# Fitting an antibody to an arginine-rich helix and the patch beside it

A surface crowded with arginines poses a chemical problem: its charges are comfortable in water, and a binder that covers them must compensate for the water it displaces. This site on the putative pre-16S rRNA nuclease of Arhodomonas aquaeolei sets such a surface beside nonpolar and acidic residues, so the binder, an antibody Fv, meets several chemistries in a small space. Every structure and binding outcome here comes from prediction, and none has been measured.

Target sequence: MPERAREGHYLGFDFGLARIGVAVGEPITGGARGVTTLQAQQGAPDWDEVAALIEHWRPLALVVGIPPQHADGTESPVARASDRFARRLAGRFALPVHRTGEAMTSQAARQRLHAIGRPARGRRDKHRIDSTAAAVILEHWFAEGGTA

Starting Fv: VH: QVQLTESGPGLVAPSQSLSITCTVSGFSLTSYSVHWVRQPPGKGLEWLVVITILGSAYYNSALKSRLSISKDNSKSQVFLKMNSLQTDDTAMYYCARFDADDYWGQGTTLTVSS VL: DIELTQSPATLSVTPGDSVSLSCRASQSIDKNLHWYQQKSHESPRLLIKYASELESGIPSRFSGSGSGTDFTLSINSVETEDFGMYFCQQSLTPRRTFGGGTKLEIK

The predicted pose of the binder on its target:
């Protein structure tokens, strides 16, 4: 039988070494929206800010986008760091953490922002791209049958 | 500086209940989960329970019926309770924070004896 | 629950020997495996995190390898301070199961 969607919030993360986009969504609607973008130092965010997001939204699970590997099959530095970030979320917070592929999420985020009349332009719009990419990641995970 | 300190009764009679407190400093219970681990004399480590920053818990399946955990964020305290104690519950009890860097308390000894 | 099986139970060596300790998981845990050292009357000390990442302040003679179900802790040229108990721990699930331990003792 297909697993039933669990009601509640989920947090999605668009990992980057300098910035981490954050989104919230619900599997019942299949939709997500950007919440914020965290500053990071070589992939390490302010973990108190992450804890505050988790406390506020009380998510059932966390979802992390994993960027693609190098063409030769070796793990890219960003993919390695993204996977480590997912492990640290799980280790620190003892919440379920899921991984999903993140192909073309930045492009999809720009298209989504354009379609809703908020096109991303210039340096200040990176914040919206990152958090919207996190929403795309979370919606992709819902569409692939993700559940907690 | 991150510290965890356990305090408990030391000696308890069989069939009684254990109540142990973990007092933390150098970090907030709204930022980290806290675990309990025990070690019977001369034996290995047995993981017992974690309490999350949200106050939910995951228990060792074999002990779940006898364990409960709670916390008070404002007092920086985590409370472990265990019912129906038997002599094989005699152990060192640790609280710990697991993350990129581990921190363990010094442990508190519980002896269950008549 | 995920079971971790450590072998051997006891390993007797002379300082200067190089040794390997084994930890096997009952199901794949990817790289969610950590190694601890515990000396008499002390709290456990983290050595290796996530199968192969050396913890800050741990000597480089310690290393870890493996993924999935089979993991190895290696100590290159054992020193007298290395004798004691070694435990593996998994973090794939919130239930942080430990292995039964390996005692490293002087021959």
């Amino acid at each position: 039988m297909p697993e039933r969607a669990r009601e509640g919030h989920y947090l999605g993360f668009d990992f980057g070494l300098a910035r981490i986009g954050v989104a919230v969504g619900e599997p019942i609607t299949g939709g997500a929206r950007g919440v914020t973008t965290l500053q990071a130092q070589q992939g390490a965010p302010d973990w108190d800010e992450v804890a505050a997001l988790i406390e506020h939204w009380r998510p059932l699970a966390l979802v992390v986008g994993i960027p693609p590997q190098h063409a030769d099959g070796t793990e890219s530095p960003v993919a390695r760091a993204s996977d480590r970030f997912a492990r640290r979320l799980a280790g620190r917070f003892a919440l379920p953490v899921h991984r999903t592929g993140e192909a073309m999420t930045s492009q999809a985020a720009r298209q989504r922002l354009h379609a809703i009349g908020r096109p991303a332009r210039g340096r200040r719009d990176k914040h919206r791209i990152d958090s919207t990419a996190a929403a795309v990641i979370l919606e992709h995970w819902f569409a692939e049958g993700g559940t907690a | 500086q991150v510290q965890l300190t356990e305090s408990g009764p030391g000696l308890v009679a069989p069939s009684q209940s254990l109540s142990i407190t973990c007092t933390v400093s150098g970090f907030s219970l709204t930022s980290y989960s806290v675990h309990w681990v025990r070690q019977p004399p001369g034996k290995g480590l047995e993981w017992l329970v974690v309490i999350t920053i949200l106050g939910s818990a995951y228990y060792n399946s074999a002990l779940k019926s006898r364990l409960s955990i709670s916390k008070d964020n404002s007092k920086s305290q985590v409370f472990l309770k265990m019912n129906s104690l038997q002599t094989d519950d005699t152990a060192m009890y640790y609280c710990a924070r697991f993350d990129a860097d581990d921190y363990w308390g010094q442990g508190t000894t519980l002896t269950v004896s008549s | 629950d995920i079971e971790l099986t450590q072998s051997p139970a006891t390993l007797s060596v002379t300082p200067g020997d190089s040794v390997s300790l084994s930890c096997r998981a009952s199901q794949s845990i990817d790289k969610n495996l950590h190694w601890y050292q515990q000396k008499s009357h002390e709290s456990p000390r983290l050595l290796i995190k996530y199968a192969s990442e050396l913890e800050s302040g741990i000597p480089s003679r310690f290393s870890g390898s493996g993924s999935g179900t089979d993991f190895t802790l290696s100590i290159n040229s054992v020193e007298t301070e290395d004798f004691g108990m070694y435990f593996c721990q998994q973090s794939l699930t919130p239930r942080r199961t430990f292995g039964g331990g390996t005692k490293l003792e002087i021959k």

Numbering is sequential along each chain rather than by an antibody scheme, and binder residues are marked VH or VL. Each variant is made from and compared with the running best, initially the starting Fv.

## Around the target's Ala94 loop

Glycine in place of VH Tyr58, in CDR-H2, reduces predicted binding. The tyrosine only grazes target Ala94 and Pro96, yet without it the Fv cannot be placed reliably. Such light contacts explain little; the ring may support its own loop, which glycine would loosen.

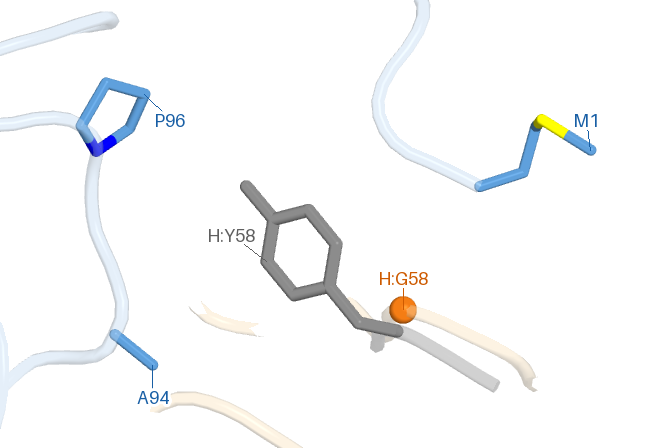
Glycine (new, orange) in place of VH Tyr58 (old, gray), with target residues including Ala94 and Pro96 in blue. Only one of the repeated predictions is pictured each time, with dashes for its possible hydrogen bonds; the text counts only contacts that most of the models share.

A variant with arginine in place of VL Tyr50 and valine in place of VL Pro94 ranks far worse. The CDR-L2 tyrosine lies against target Arg87 and the CDR-L3 proline against target Ala94, whereas the variant has no dependable binding geometry. Repulsion between arginines is plausible, but either replacement could be responsible.

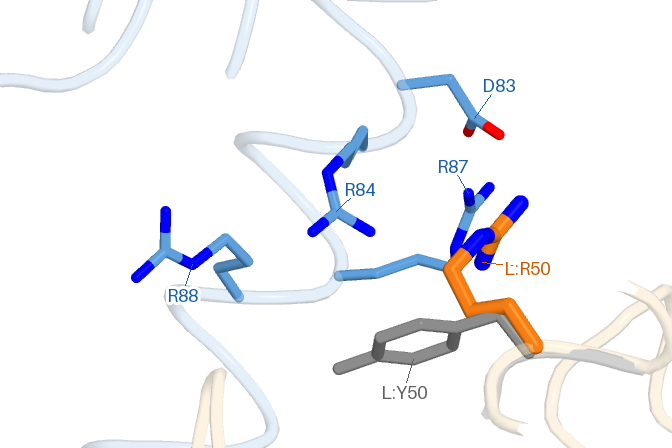
Arginine in place of VL Tyr50, overlaid on the earlier pose, with target Asp83, Arg84, Arg87 and Arg88.

Arginine in place of VL Pro94, with nothing else changed, comes out behind in the prediction. A compact ring against target Ala94 gives way to a long, charged chain, and the docking becomes uncertain. Alanine offers that charge no partner, which may contribute.

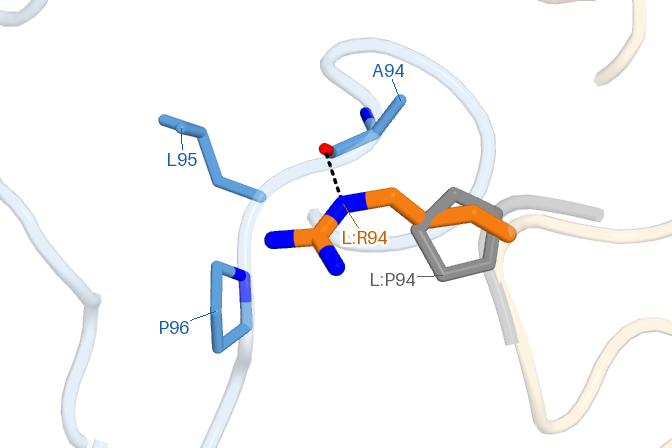
Arginine in place of VL Pro94, near target Ala94, Leu95 and Pro96.

## Along the arginine-rich helix

With glutamate in place of VH Ala100, in CDR-H3, predicted binding is improved. Alanine scarcely reaches target Arg88, while glutamate lies along it and forms a salt bridge with target Arg84. These arginines sit a helical turn apart, and a longer, acidic side chain seems to complement the pair. The running best now carries VH Glu100.

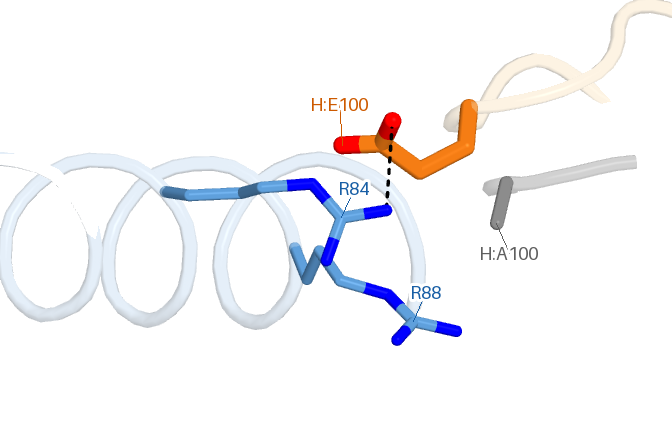
Glutamate in place of VH Ala100, with target Arg84 and Arg88.

Next door, glutamine in place of VH Asp99 is strongly disfavored by the calculation. The aspartate forms a salt bridge with target Arg92, and no trustworthy complex emerges with glutamine. An amide can hydrogen-bond but is neutral, so lost charge is the likely cause, although the extra length may also matter.

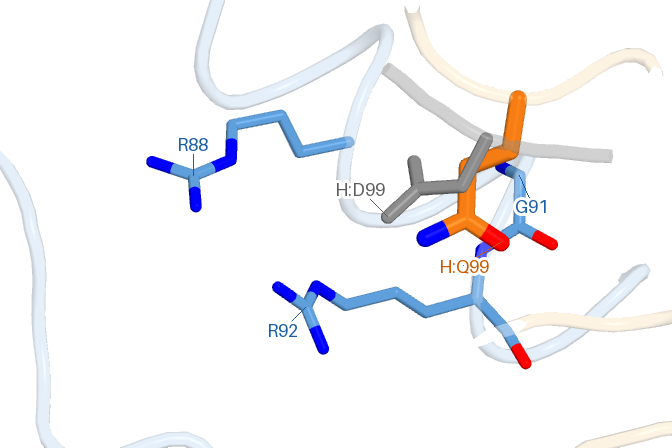
Glutamine in place of VH Asp99, with target Arg88, Gly91 and Arg92.

Combining serine in place of VH Glu100 with tyrosine in place of VL Arg96 is expected to give a much weaker binder. The variant gives up the glutamate that engages target Arg84 and Arg88, and puts a ring where the CDR-L3 arginine brushes target Gly91. Its placement is unresolved, and the two effects cannot be separated.

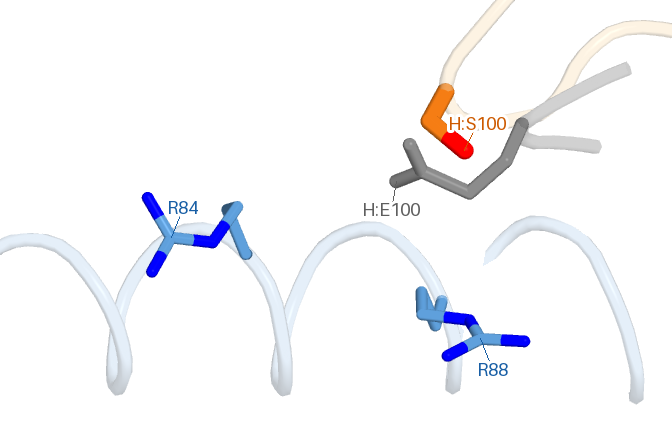
Serine in place of VH Glu100, with target Arg84 and Arg88.

Threonine in place of VH Tyr32, in CDR-H1, leaves predicted binding essentially unchanged. Tyrosine rests against target Arg92 and hydrogen-bonds to it. Threonine bonds to that residue's backbone, while the like charges of VH Arg97 and target Arg92 come close. The new bond may offset the costs, and the running best keeps tyrosine.

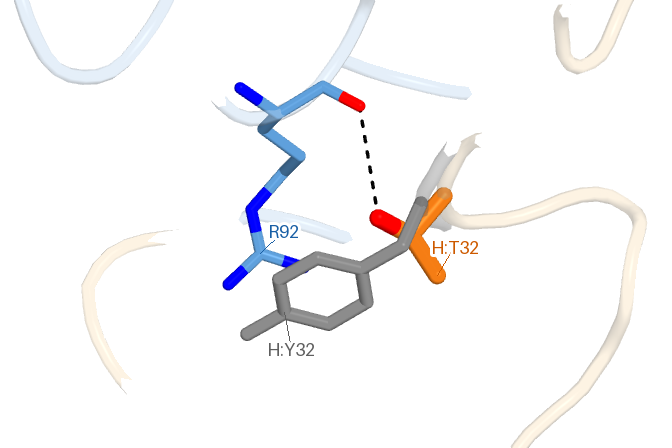
Threonine in place of VH Tyr32, beside target Arg92.

Histidine in place of VH Ser33, together with tyrosine in place of VL Glu53, sharply reduces predicted binding. The CDR-H1 serine hydrogen-bonds to the backbone of target Arg92 through both main chain and side chain, and the CDR-L2 glutamate pairs with target Arg87. The variant finds no convincing position. Crowding by histidine, loss of the salt bridge, or both could explain this.

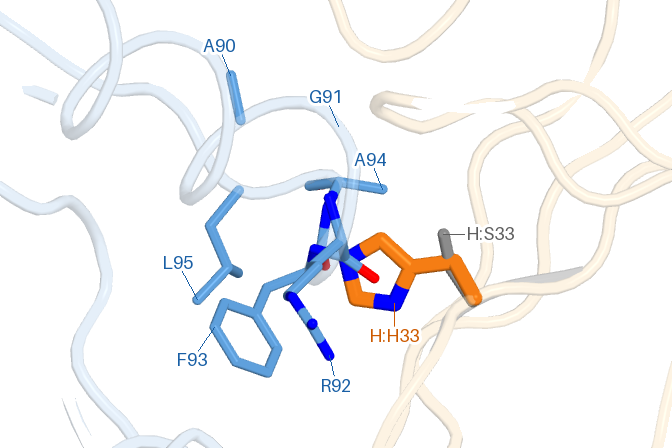
Histidine in place of VH Ser33, overlaid on the earlier pose, with target Ala90 through Leu95.

## The Phe93 patch and its rim

Leucine in place of VH Thr52, in CDR-H2, falls far behind in the prediction. Threonine makes only glancing contact with target Phe93 and Ala94, and the leucine complex is too uncertain to interpret. Although these neighbors are nonpolar, there may be no room for leucine, or the hydroxyl may help shape the binder's loop.

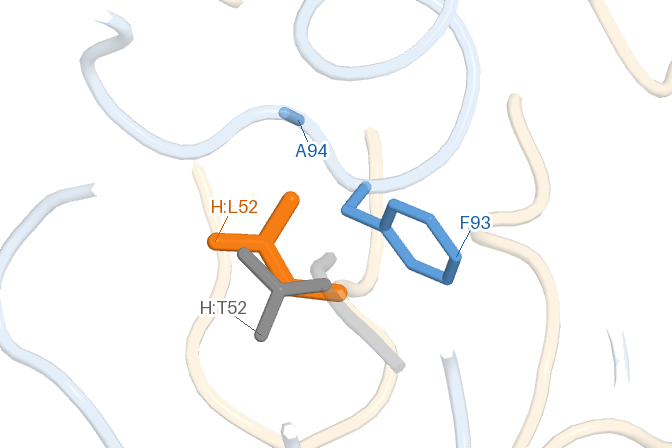
Leucine in place of VH Thr52, near target Phe93 and Ala94.

Valine in place of the adjacent VH Ile53 is favored by the calculation. Isoleucine touches target Ala51, Ile54 and Phe93, of which valine retains only Phe93. Meanwhile VH Leu54 gains contact with target Leu95, and VH Val50 loses contact with target Ala94. A shorter, still nonpolar side chain may let the loop settle better. VH Val53 joins the running best.

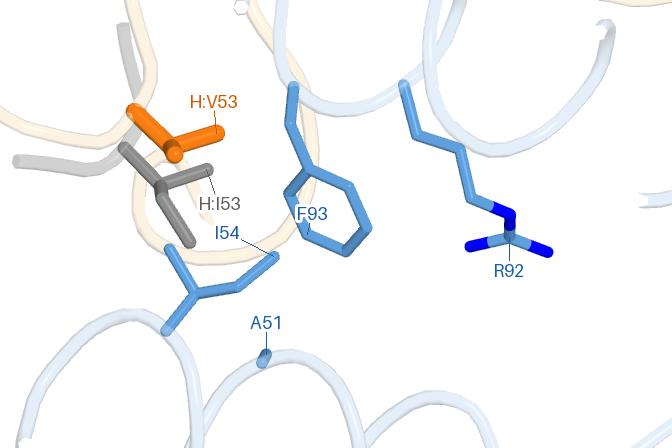
Valine in place of VH Ile53, with target Ala51, Ile54, Arg92 and Phe93.

In CDR-L3, glycine in place of VL Pro94 ranks worse. Either residue only skims target Ala94, but the Fv shifts. VH Tyr32 leaves target Arg92, and VH Ser33 loses its main-chain hydrogen bond there. The gains apparently fail to compensate: VH Ser31 makes a backbone hydrogen bond to target Arg92, VH Thr52 meets target Phe93, and VH Tyr58 meets target Ala94.

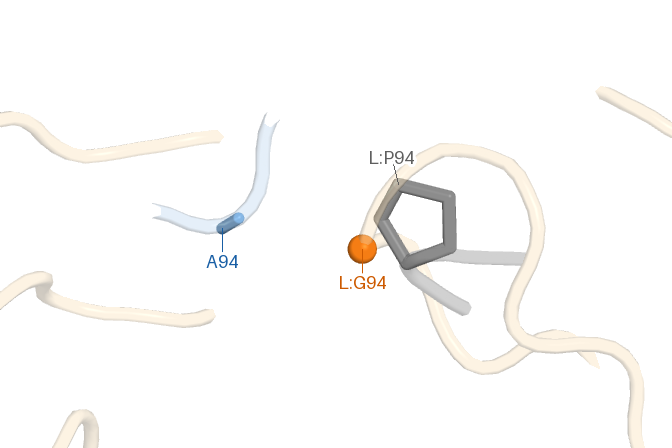
Glycine in place of VL Pro94, near target Ala94.

Isoleucine in place of VH Leu54, paired with glycine in place of VL Pro94, comes out ahead in the prediction. The CDR-H2 leucine contacts target Ile54, Arg58 and Leu95, with a backbone hydrogen bond to that arginine. In a shifted pose, isoleucine instead nestles against target Ala51, Glu55 and Phe93, while the glycine stays marginally in touch with target Ala94. VH Thr52 meets target Phe93, and VH Val53 lies against target Arg92, taking over the backbone-to-backbone bond from VH Ser33. VH Tyr32 again lets go.

Since glycine alone is disfavored, the isoleucine appears to make the difference, perhaps by fitting the shifted pose. Whether it needs the glycine is untested. Both replacements are carried forward.

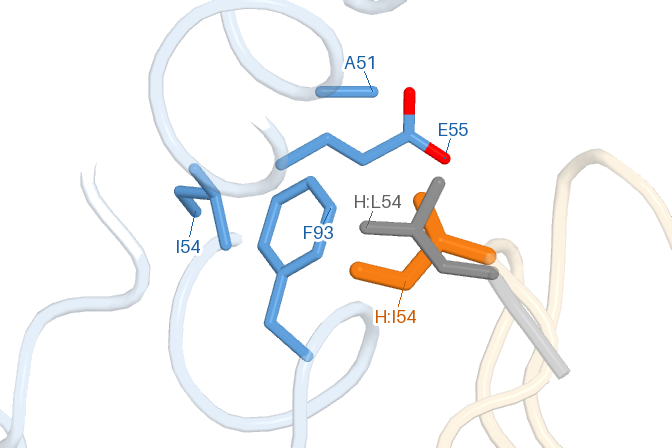
Isoleucine in place of VH Leu54, with the old binder overlaid on the new pose beside target Ala51, Ile54, Glu55 and Phe93.

Alanine in place of VL Leu92, in CDR-L3, ranks about the same. Leucine brushes target Pro96 and Val97, and alanine only the proline, suggesting a peripheral position. The salt bridge from VH Glu100 to target Arg84 also disappears, so it may be dispensable in this pose. Leucine stays.

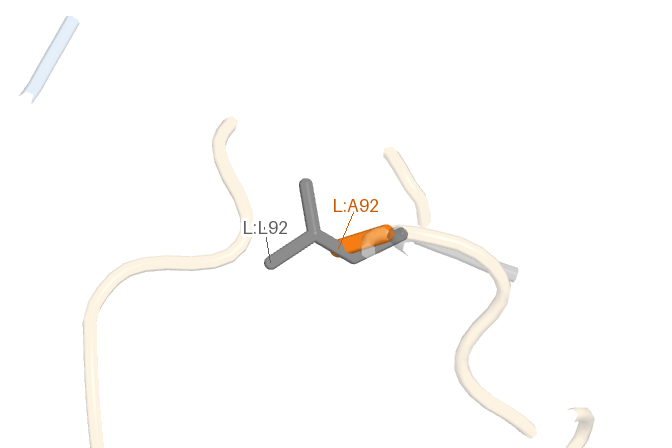
Alanine in place of VL Leu92, with no target residue close enough to draw.

With threonine in place of VH Val53, predicted binding is greatly reduced. Valine fits against target Arg92 and Phe93 and bonds to the arginine's backbone, but threonine hardly reaches either. VH Ile54 loses target Phe93, and VH Asp99 loses target Gly91 and its salt bridge with target Arg88. New contacts, VH Val50 with target Ala94 and VH Glu100 with target Arg84, do not make up the loss. Threonine resembles valine in shape, which points to the cost of burying a hydroxyl.

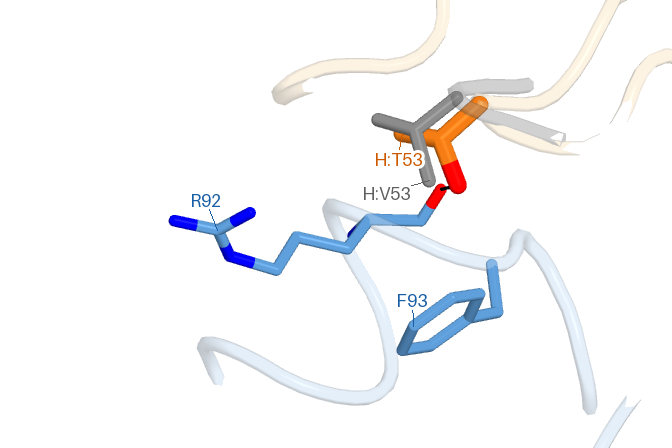
Threonine in place of VH Val53, with target Arg92 and Phe93.

The calculation strongly disfavors arginine in place of VH Ile54. A salt bridge with target Glu55 replaces the packing against target Ala51, Glu55 and Phe93. VH Val50 reaches target Ala94, but VH Val53 loses its backbone bond, and VH Asp99 again parts from target Arg88 and Gly91. The new charge pair seems a poor trade for the nonpolar fit.

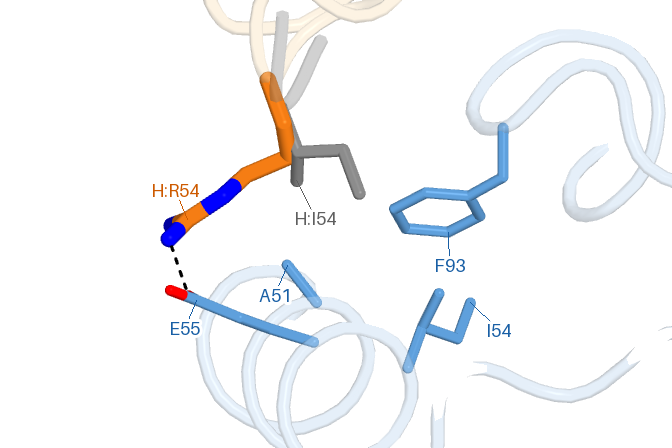
Arginine in place of VH Ile54, with target Ala51, Ile54, Glu55 and Phe93.

Phenylalanine in place of VH Tyr58 makes no appreciable difference to predicted binding. Both rings rest on target Ala94. Alongside the earlier glycine result, this suggests that the ring matters more than its hydroxyl. The running best retains tyrosine.

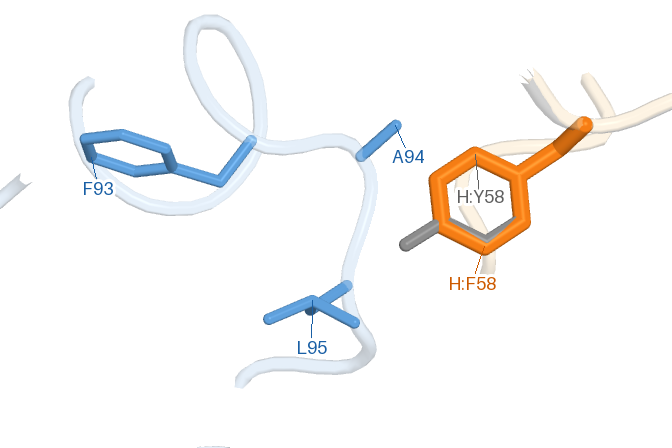
Phenylalanine in place of VH Tyr58, with target Phe93, Ala94 and Leu95.

## The interface as a whole

The overall best design carries VH Val53, VH Ile54, VH Glu100 and VL Gly94. It ranks far better than the start, and its interface is predicted with confidence.

Final Fv: VH: QVQLTESGPGLVAPSQSLSITCTVSGFSLTSYSVHWVRQPPGKGLEWLVVITVIGSAYYNSALKSRLSISKDNSKSQVFLKMNSLQTDDTAMYYCARFDEDDYWGQGTTLTVSS VL: DIELTQSPATLSVTPGDSVSLSCRASQSIDKNLHWYQQKSHESPRLLIKYASELESGIPSRFSGSGSGTDFTLSINSVETEDFGMYFCQQSLTGRRTFGGGTKLEIK

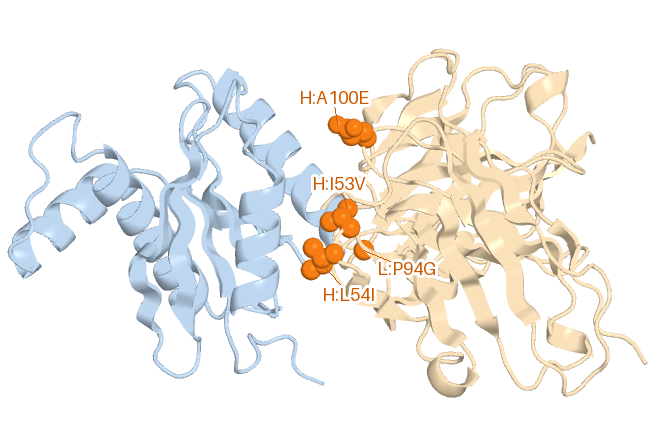
The final complex, with the target pale blue, the binder pale orange and side chains that differ from the start as orange spheres.

Along the helix, the predictions favor acidic side chains: VH Asp99 facing target Arg88, and VH Glu100 facing target Arg84 and Arg88. VL Tyr50 and VL Glu53 engage target Arg87, and the small VH Ser33 bonds to the backbone of target Gly91 and Arg92, though none of these three is tested alone.

Around target Phe93, they favor compact, branched residues: threonine at VH 52 and nonpolar valine and isoleucine at VH 53 and 54, with an aromatic ring at VH 58 against target Ala94. Glycine at VL 94 is favored only in the company of VH Ile54. The changes to avoid, on these predictions, are neutralizing VH Asp99, enlarging VH Thr52 to leucine, stripping the ring from VH 58, and putting a polar or charged group at VH 53 or 54, even one that gains a salt bridge.